The target is an SRPBCC family protein from Actinomycetes.

Target sequence: MNDPVALPGMDPIDRLAVLEAGLPGAAVRQRRIAAPFDAVWRVIADLENTVPRYEPAVARLRIVEERGEFLRLLVEDGSGREDPMDARLRPGWCLMQSAAVVVAFAARPLDGATLLAHLEHRRVRDAAPGGGGPGGGGPPDRDAALAKIDEELRTIERLATGV

Starting binder sequence: MSEEVVEVEVEDGDGIKARLLDVFEGPYSDALRDYEFVITYKGKNYIVFAAKTADGEVSAAIDKEPPEEVEKKIKEFVSFVISKIKR

The predicted pose of the binder on its target:
């Protein structure tokens, strides 16, 4: 018999900061989106339809197994190469991991809007297909990684607000 | 909610206990694992989120930041507990 947790869970934005501290070189940005939490999170949580819209390296994402909040994904690049990912998805928290990349979203309501944070961390300089990093044509650049994440957050904002 | 609570009790000789509420790990990669605990220490419960990376380093934060001495004890214990969890 499982006892329910007596205390509320940690704020997902604070959880993301723990991941950032443990992943040197991770790129993290956050954005206040003028849309209700449910509207923003519906976009994030619809992984198969949304990930390819903001991540050009991903041609297709499939959920191949779902057990509660645990998901197994297959992420396909433009050449047809598939990479598996482990994911955890719950309201306000999404974490996806492959051998090459960690991708996370954290969100909470903020005065009728949503505070959304996005983390990306690559483990190898040669980006695997389905990775969230800059292309392999130049040296890694933190500013470029942050600019990429800012653009992804703007795309998600457009999807959540309909503009 | 369809969340499942996984409870593992590990007790230190100093009267500190951990309950593992949640873990993220998977068969495709062990580059990152994360853990959510309830730590009971001196009659109080603390929510702790921790992450362990492939190089073995542990980062953690405690919800509602406690006094520094309590924070240090809890973080040391969490690192110990994680070192005892296989995988």
């Amino acid at each position: 018999m499982n006892d329910p947790v007596a205390l509320p869970g940690m704020d997902p934005i604070d959880r993301l900061a723990v991941l950032e501290a443990g992943l040197p070189g991770a790129a993290v940005r956050q954005r206040r989106i003028a849309a209700p939490f449910d509207a923003v999170w519906r976009v994030i949580a619809d992984l198969e339809n949304t990930v390819p819209r903001y991540e050009p390296a991903v041609a297709r994402l499939r959920i191949v197994e779902e057990r509660g909040e645990f998901l197994r994904l297959l992420v396909e690049d433009g050449s047809g190469r598939e990479d598996p990912m482990d994911a955890r998805l719950r309201p306000g928290w999404c974490l996806m991991q492959s051998a090459a990349v960690v991708v996370a979203f954290a969100a909470r309501p903020l005065d009728g809007a949503t505070l959304l944070a996005h983390l990306e961390h690559r483990r190898v300089r040669d980006a695997a297909p389905g990775g969230g990093g800059p292309g392999g044509g130049g040296p890694p650049d933190r500013d470029a990684a942050l600019a990429k994440i800012d653009e992804e957050l703007r795309t998600i904002e457009r999807l959540a607000t309909g503009v | 909610m369809s969340e499942e609570v996984v409870e593992v009790e590990v007790e230190d000789g100093d009267g500190i206990k951990a309950r593992l509420l949640d873990v993220f790990e998977g068969p495709y990669s062990d580059a990152l694992r994360d853990y959510e605990f309830v730590i009971t220490y001196k009659g109080k419960n603390y929510i702790v989120f921790a992450a362990k990376t492939a190089d073995g380093e542990v980062s953690a934060a405690i919800d509602k930041e406690p006094p520094e001495e309590v924070e240090k004890k809890i973080k040391e214990f969490v690192s110990f507990v994680i070192s005892k969890i296989k995988r």

All structures here are computer models, and every effect on binding is predicted from them rather than measured.

## Variant 1

Together, p.Glu3Ser, p.Glu36Arg, p.Ile47Thr and p.Ser59Phe are predicted to weaken binding. On binder strand 3, Glu36 forms a salt bridge with target Arg15, whereas arginine sits near the like-charged target Arg88. Binder Thr47 loses packing against target Leu7, Phe59 loses a hydrogen bond to the target's Val18 backbone, and position 3 stays unengaged. The charge reversal is a plausible cause, but it is not tested alone.

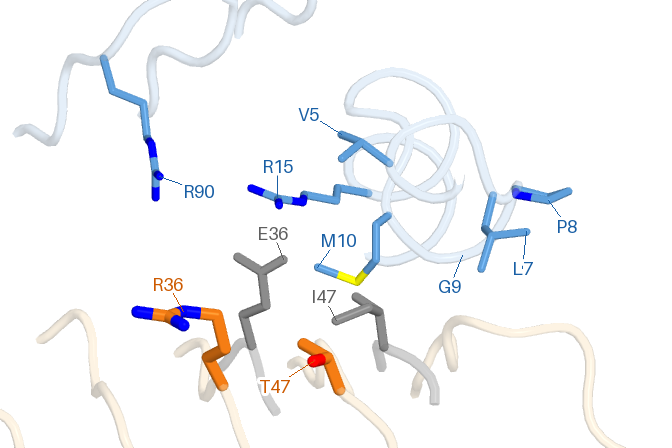
Edits p.Glu36Arg and p.Ile47Thr, with old side chains gray, new ones orange, and target residues including Leu7, Met10 and Arg15 blue. In every panel, a dashed line is a polar contact in that particular model; a bond that most other predictions lack is treated as absent in the text.

## Variant 2

The edit p.Ala50Phe leaves predicted binding about the same. Alanine on binder strand 4 only grazes target Val18, and the larger ring finds no lasting partner. The starting binder remains the best design so far.

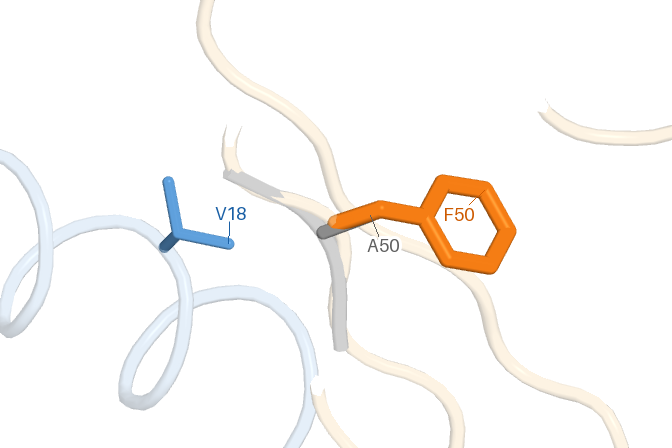
Edit p.Ala50Phe beside target Val18.

## Variant 3

With p.Tyr28Ala, binding is predicted to weaken. This binder loop tyrosine lies against target Arg72, Pro84, Met85 and Asp86, and its backbone hydrogen-bonds to Asp86. Alanine merely brushes target Ala99, suggesting that nothing here makes up for the lost ring.

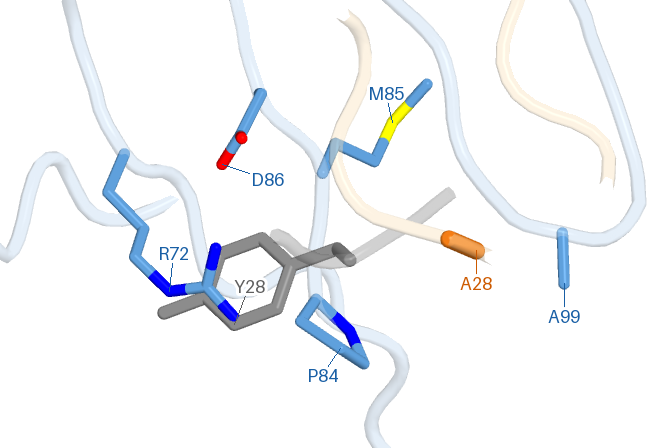
Edit p.Tyr28Ala with target Arg72, Pro84, Met85, Asp86 and Ala99.

## Variant 4

In the same loop, p.Ser29Leu is predicted to weaken binding. Serine fits against target Gln97 and Ser98 and makes a backbone hydrogen bond to Asp86. Leucine keeps none of this, and binder Tyr28 also lets go of target Arg72 and Asp86, so the added bulk probably displaces the loop.

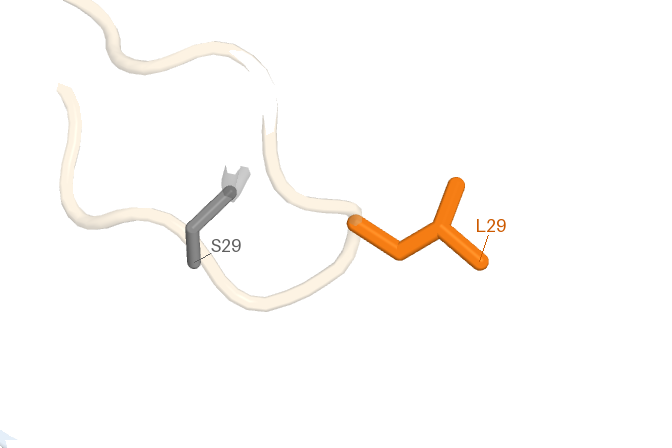
Edit p.Ser29Leu, with the old binder laid onto the new pose and no target residue near enough to draw.

## Variant 5

Combining p.Phe24Trp, p.Leu32Ile, p.Glu36Leu and p.Asp63Glu is predicted to weaken binding greatly. The model cannot place this variant reliably, so its contacts are unknown. Beforehand, binder Phe24 and Leu32 both meet target Leu95, and binder Glu36 pairs with target Arg15. Reshaping that packing while removing the charge may be too disruptive.

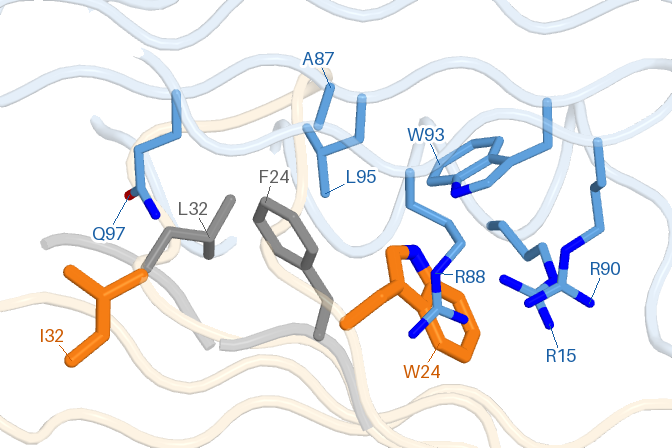
Edits p.Phe24Trp and p.Leu32Ile laid onto the earlier pose, near target Arg88, Leu95 and Gln97.

## Variant 6

The set p.Val5Arg, p.Arg19His, p.Leu32Tyr and p.Glu36Gln is predicted to weaken binding sharply. No trustworthy arrangement of the complex emerges. Binder positions 5 and 19 have no stable contacts to lose, so suspicion falls on Leu32, nestled against target Leu19, Leu95 and Val102, and on the binder's Glu36 salt bridge.

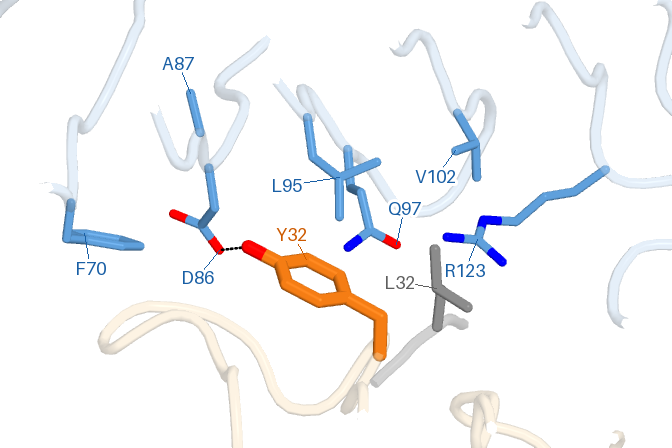
Edit p.Leu32Tyr among target residues including Leu95, Gln97 and Val102.

## Variant 7

On strand 2, p.Leu21Phe is predicted to weaken binding. Leucine has no regular partner, and phenylalanine only skims target Val5. The cost may be indirect: binder Asp22 loses its salt bridge to target Arg90, and binder Tyr28 leaves target Arg72.

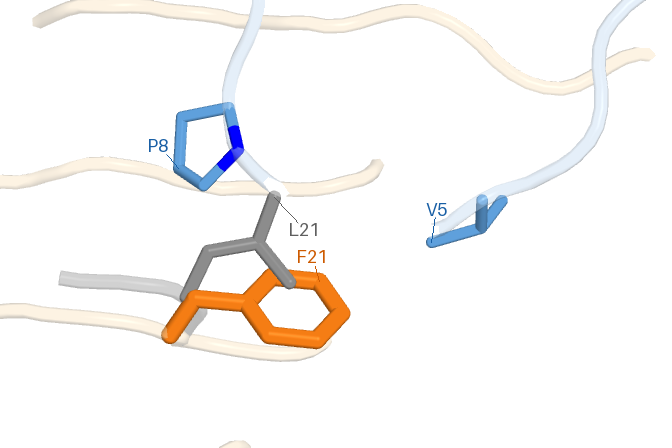
Edit p.Leu21Phe with target Val5 and Pro8.

## Variant 8

For p.Glu25Arg, p.Tyr28Leu, p.Leu32Ala and p.Ala50Val, the prediction is much weaker binding. The binder's placement is too uncertain to read contacts from. Its well-packed Tyr28 and Leu32 both shrink, which could remove needed surface, though no single edit can be blamed.

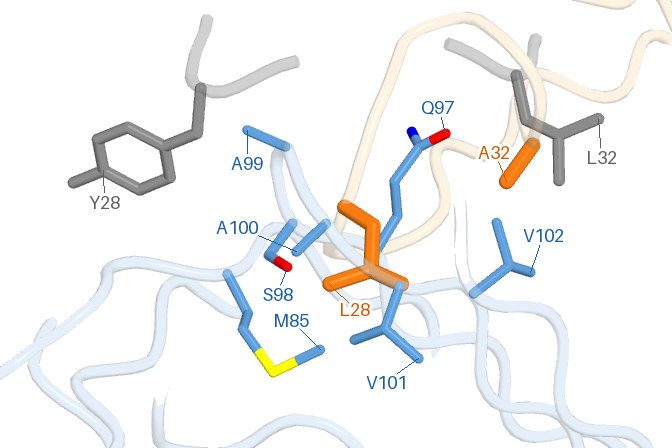
Edits p.Tyr28Leu and p.Leu32Ala laid onto the earlier pose, near target Met85, Gln97 and Val102.

## Variant 9

The loop edit p.Gly26Pro is predicted to strengthen binding. Glycine hardly reaches target Asp86, while proline rests against target Gln97. Binder Tyr28 also gains contact with Gln97, though it leaves target Arg72. Proline restricts backbone motion, so it may steady the loop as well as add packing. This becomes the best design so far.

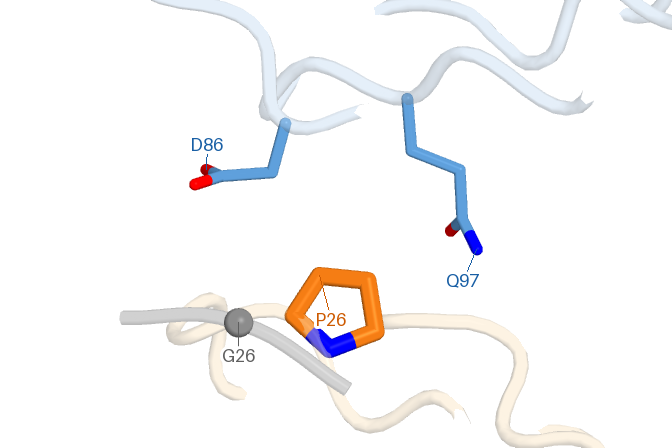
Edit p.Gly26Pro with target Asp86 and Gln97.

## Variant 10

Adding p.Ser2Tyr, p.Pro27Glu, p.Ser59Thr and p.Ala60Ser is predicted to strengthen binding further. Where binder Pro27 simply leans on target Asp86, glutamate makes a backbone hydrogen bond to it and a salt bridge with target Arg72. On strand 5, binder Thr59 keeps serine's hydrogen bond to the target's Val18 backbone and extends its packing from Ala21 to Gly22. Binder Tyr2 and Ser60 add no contacts. The new charge pair is an appealing but untested explanation, and all four edits are carried forward.

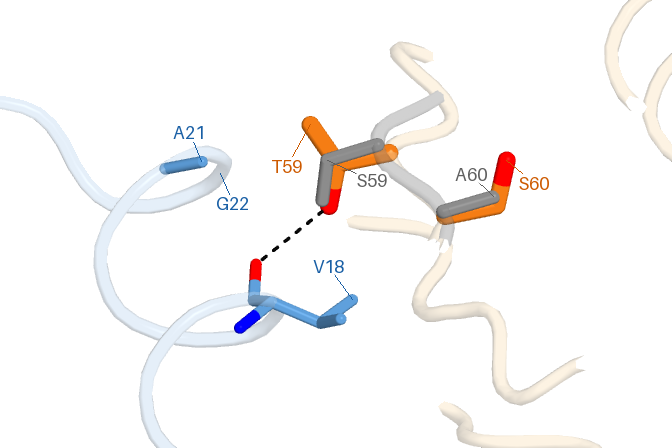
Edits p.Ser59Thr and p.Ala60Ser with target Val18, Ala21 and Gly22.

## Variant 11

Against the best design so far, p.Pro26Leu is predicted to weaken binding. Leucine still meets target Asp86 and Gln97, but binder Phe24 loses its packing with Gln97, and binder Ser29 its hydrogen bond to it. This suggests that proline matters for the loop shape it imposes.

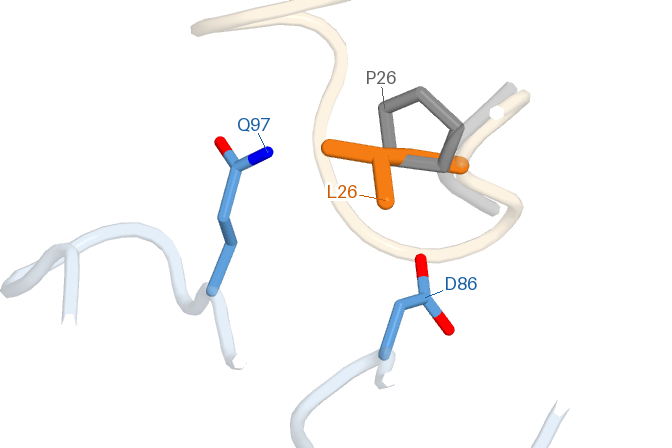
Edit p.Pro26Leu with target Asp86 and Gln97.

## Variant 12

Following p.Arg19Lys, predicted binding is essentially unchanged. Neither side chain engages the target steadily from this strand 2 position. Binder Asp30 loses a salt bridge to target Arg123 at no evident cost. The edit is not kept.

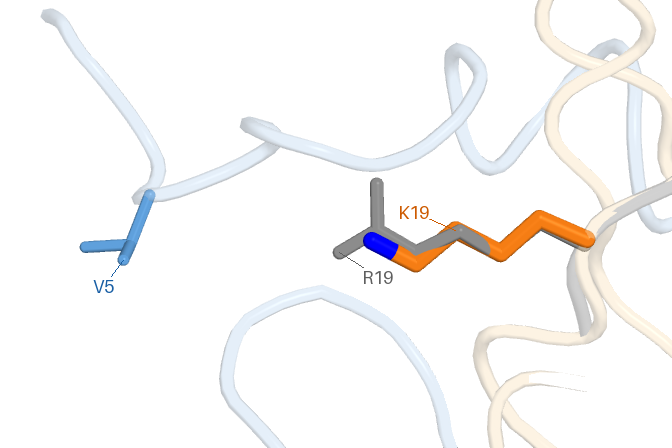
Edit p.Arg19Lys with target Val5.

## Variant 13

The edit p.Asp63Asn makes little difference to predicted binding and is left behind. It removes a binder loop charge near target Asp14, and asparagine lightly touches target Pro8 and Met10. Any repulsion relieved here is presumably small.

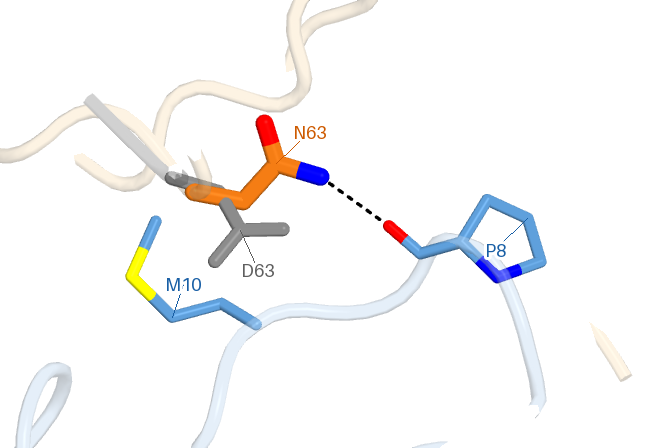
Edit p.Asp63Asn with target Pro8 and Met10.

## Variant 14

Jointly, p.Arg19His, p.Asp30Thr, p.Thr53Ser and p.Ala61Leu are predicted to weaken binding. Binder loop position 30 gives up salt bridges to target Arg123 and Arg125, and position 53 loosens against target Gly22. Binder Leu61 spreads from target Met10 to Asp14 and Val18, while binder His19 stays unengaged. The losses seem to outweigh the extra packing.

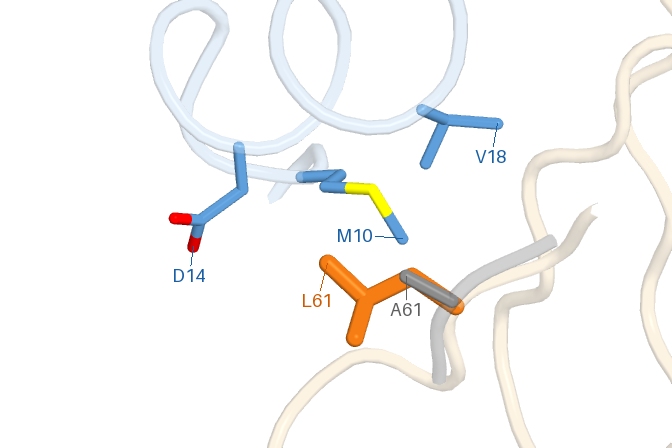
Edit p.Ala61Leu with target Met10, Asp14 and Val18.

## Variant 15

The edits p.Glu3Val, p.Glu27Phe, p.Asp34Asn and p.Ser60Gln are predicted to weaken binding substantially. Binder Phe27 retains the backbone hydrogen bond to target Asp86 but cannot form a salt bridge with Arg72, and its binder neighbours Pro26 and Tyr28 lose packing. The other edited residues make only glancing contact, which points tentatively to position 27.

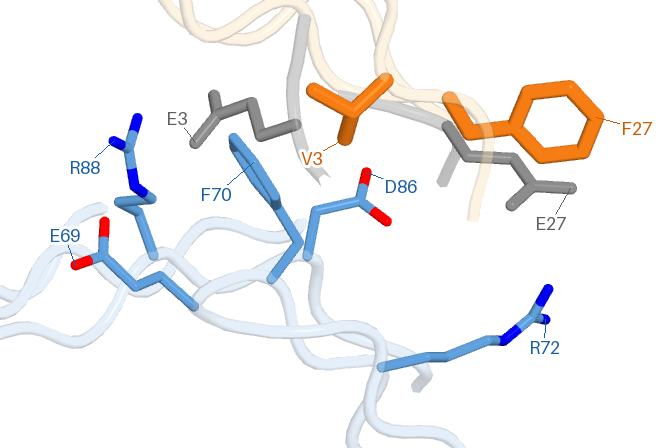
Edits p.Glu27Phe and p.Glu3Val near target Glu69, Phe70, Arg72 and Asp86.

## Variant 16

With p.Arg19Met, p.Leu21Phe, p.Phe24Asn and p.Ala50Ser, predicted binding weakens markedly. On strand 2, binder Phe24 covers target Phe70, Asp86, Ala87, Arg88, Leu95 and Gln97. The small, polar asparagine scarcely reaches this patch, and the binder shifts position. Losing the ring is the likeliest cause, despite new packing between binder Phe21 and target Val5.

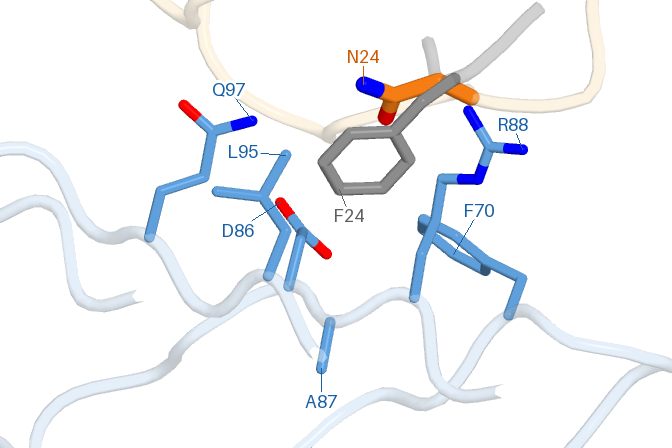
Edit p.Phe24Asn near target Phe70, Arg88, Leu95 and Gln97.

## Variant 17

Introducing p.Arg19Phe, p.Phe24Trp, p.Leu32Tyr and p.Ser60Ala is predicted to weaken binding greatly. Binder Trp24 keeps phenylalanine's partners, while Tyr32 trades target Leu23 and Val102 for packing against Leu95 and Gln97. Binder positions 19 and 60 remain peripheral. The larger side chains may fit poorly, but the contacts do not explain so large a drop.

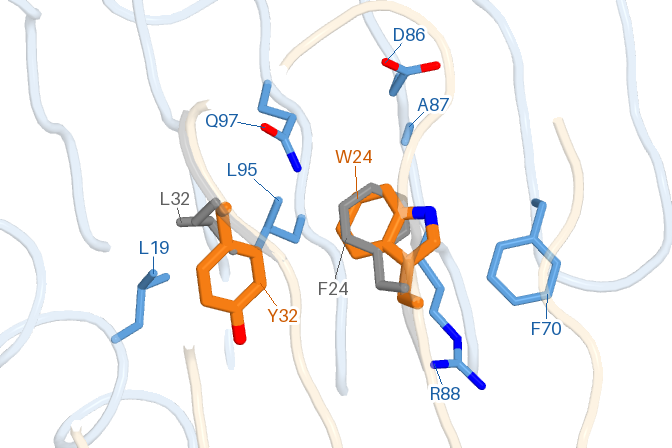
Edits p.Phe24Trp and p.Leu32Tyr near target Leu19, Phe70, Leu95 and Gln97.

## Variant 18

Together, p.Tyr28Gly, p.Ala31Leu, p.Asp34Thr and p.Ile62Val leave predicted binding about level and are not kept. Glycine loses all of the tyrosine's contacts, while binder position 31 moves from target Arg123 to lie against Gln97 and Ser98. Binder positions 34 and 62 stay marginal, but Tyr2 now reaches target Arg67 and Phe70. These gains may offset the missing ring.

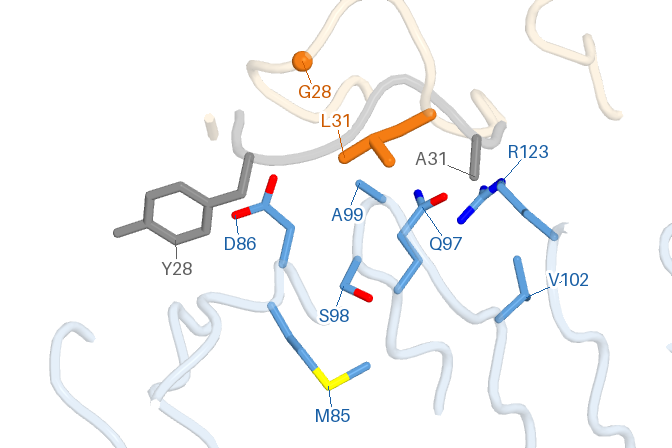
Edits p.Ala31Leu and p.Tyr28Gly near target Met85, Asp86, Gln97, Ser98 and Arg123.

## The final design

Variant 10 is the best overall, carrying p.Ser2Tyr, p.Gly26Pro, p.Pro27Glu, p.Ser59Thr and p.Ala60Ser. It is predicted to bind far more strongly than the starting binder.

Final sequence: MYEEVVEVEVEDGDGIKARLLDVFEPEYSDALRDYEFVITYKGKNYIVFAAKTADGEVTSAIDKEPPEEVEKKIKEFVSFVISKIKR

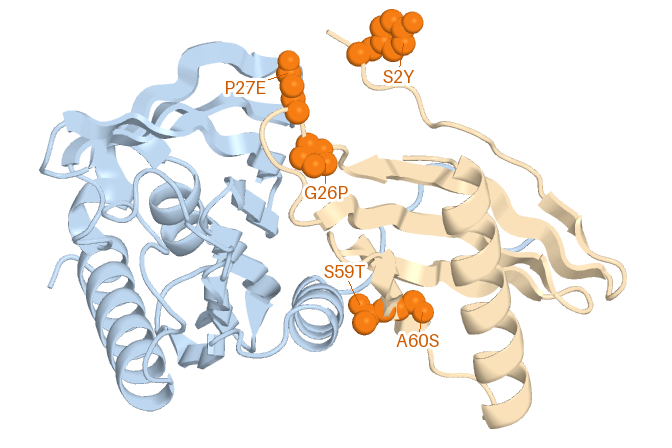
The final complex, with the target pale blue, the binder pale orange, and side chains that differ from the start as orange spheres.

## What the predictions favor

The modelled interface centres on binder Phe24, an aromatic ring against the target's strands, and Leu32, an aliphatic side chain against target Leu19, Leu23 and Val102. In the binder loop between them, the predictions favor a rigid proline at 26 and a small serine at 29. Tyrosine is preferred to alanine at 28, although other changes can apparently compensate for its loss.

Acidic binder residues match the target's arginines: Asp22 with Arg88 and Arg90, Glu27 with Arg72, Asp30 with Arg123 and Arg125, and Glu36 with Arg15. Along the target helix bearing Val18, binder Phe49 supplies hydrophobic packing and Thr59 a hydrogen bond. These roles rest on contacts or combined edits, since none is tested alone.

The predictions argue against phenylalanine at binder position 21 and leucine at 26 or 29. Less directly, the combined edits warn against removing the paired acidic side chains or changing the size or shape of Phe24 and Leu32.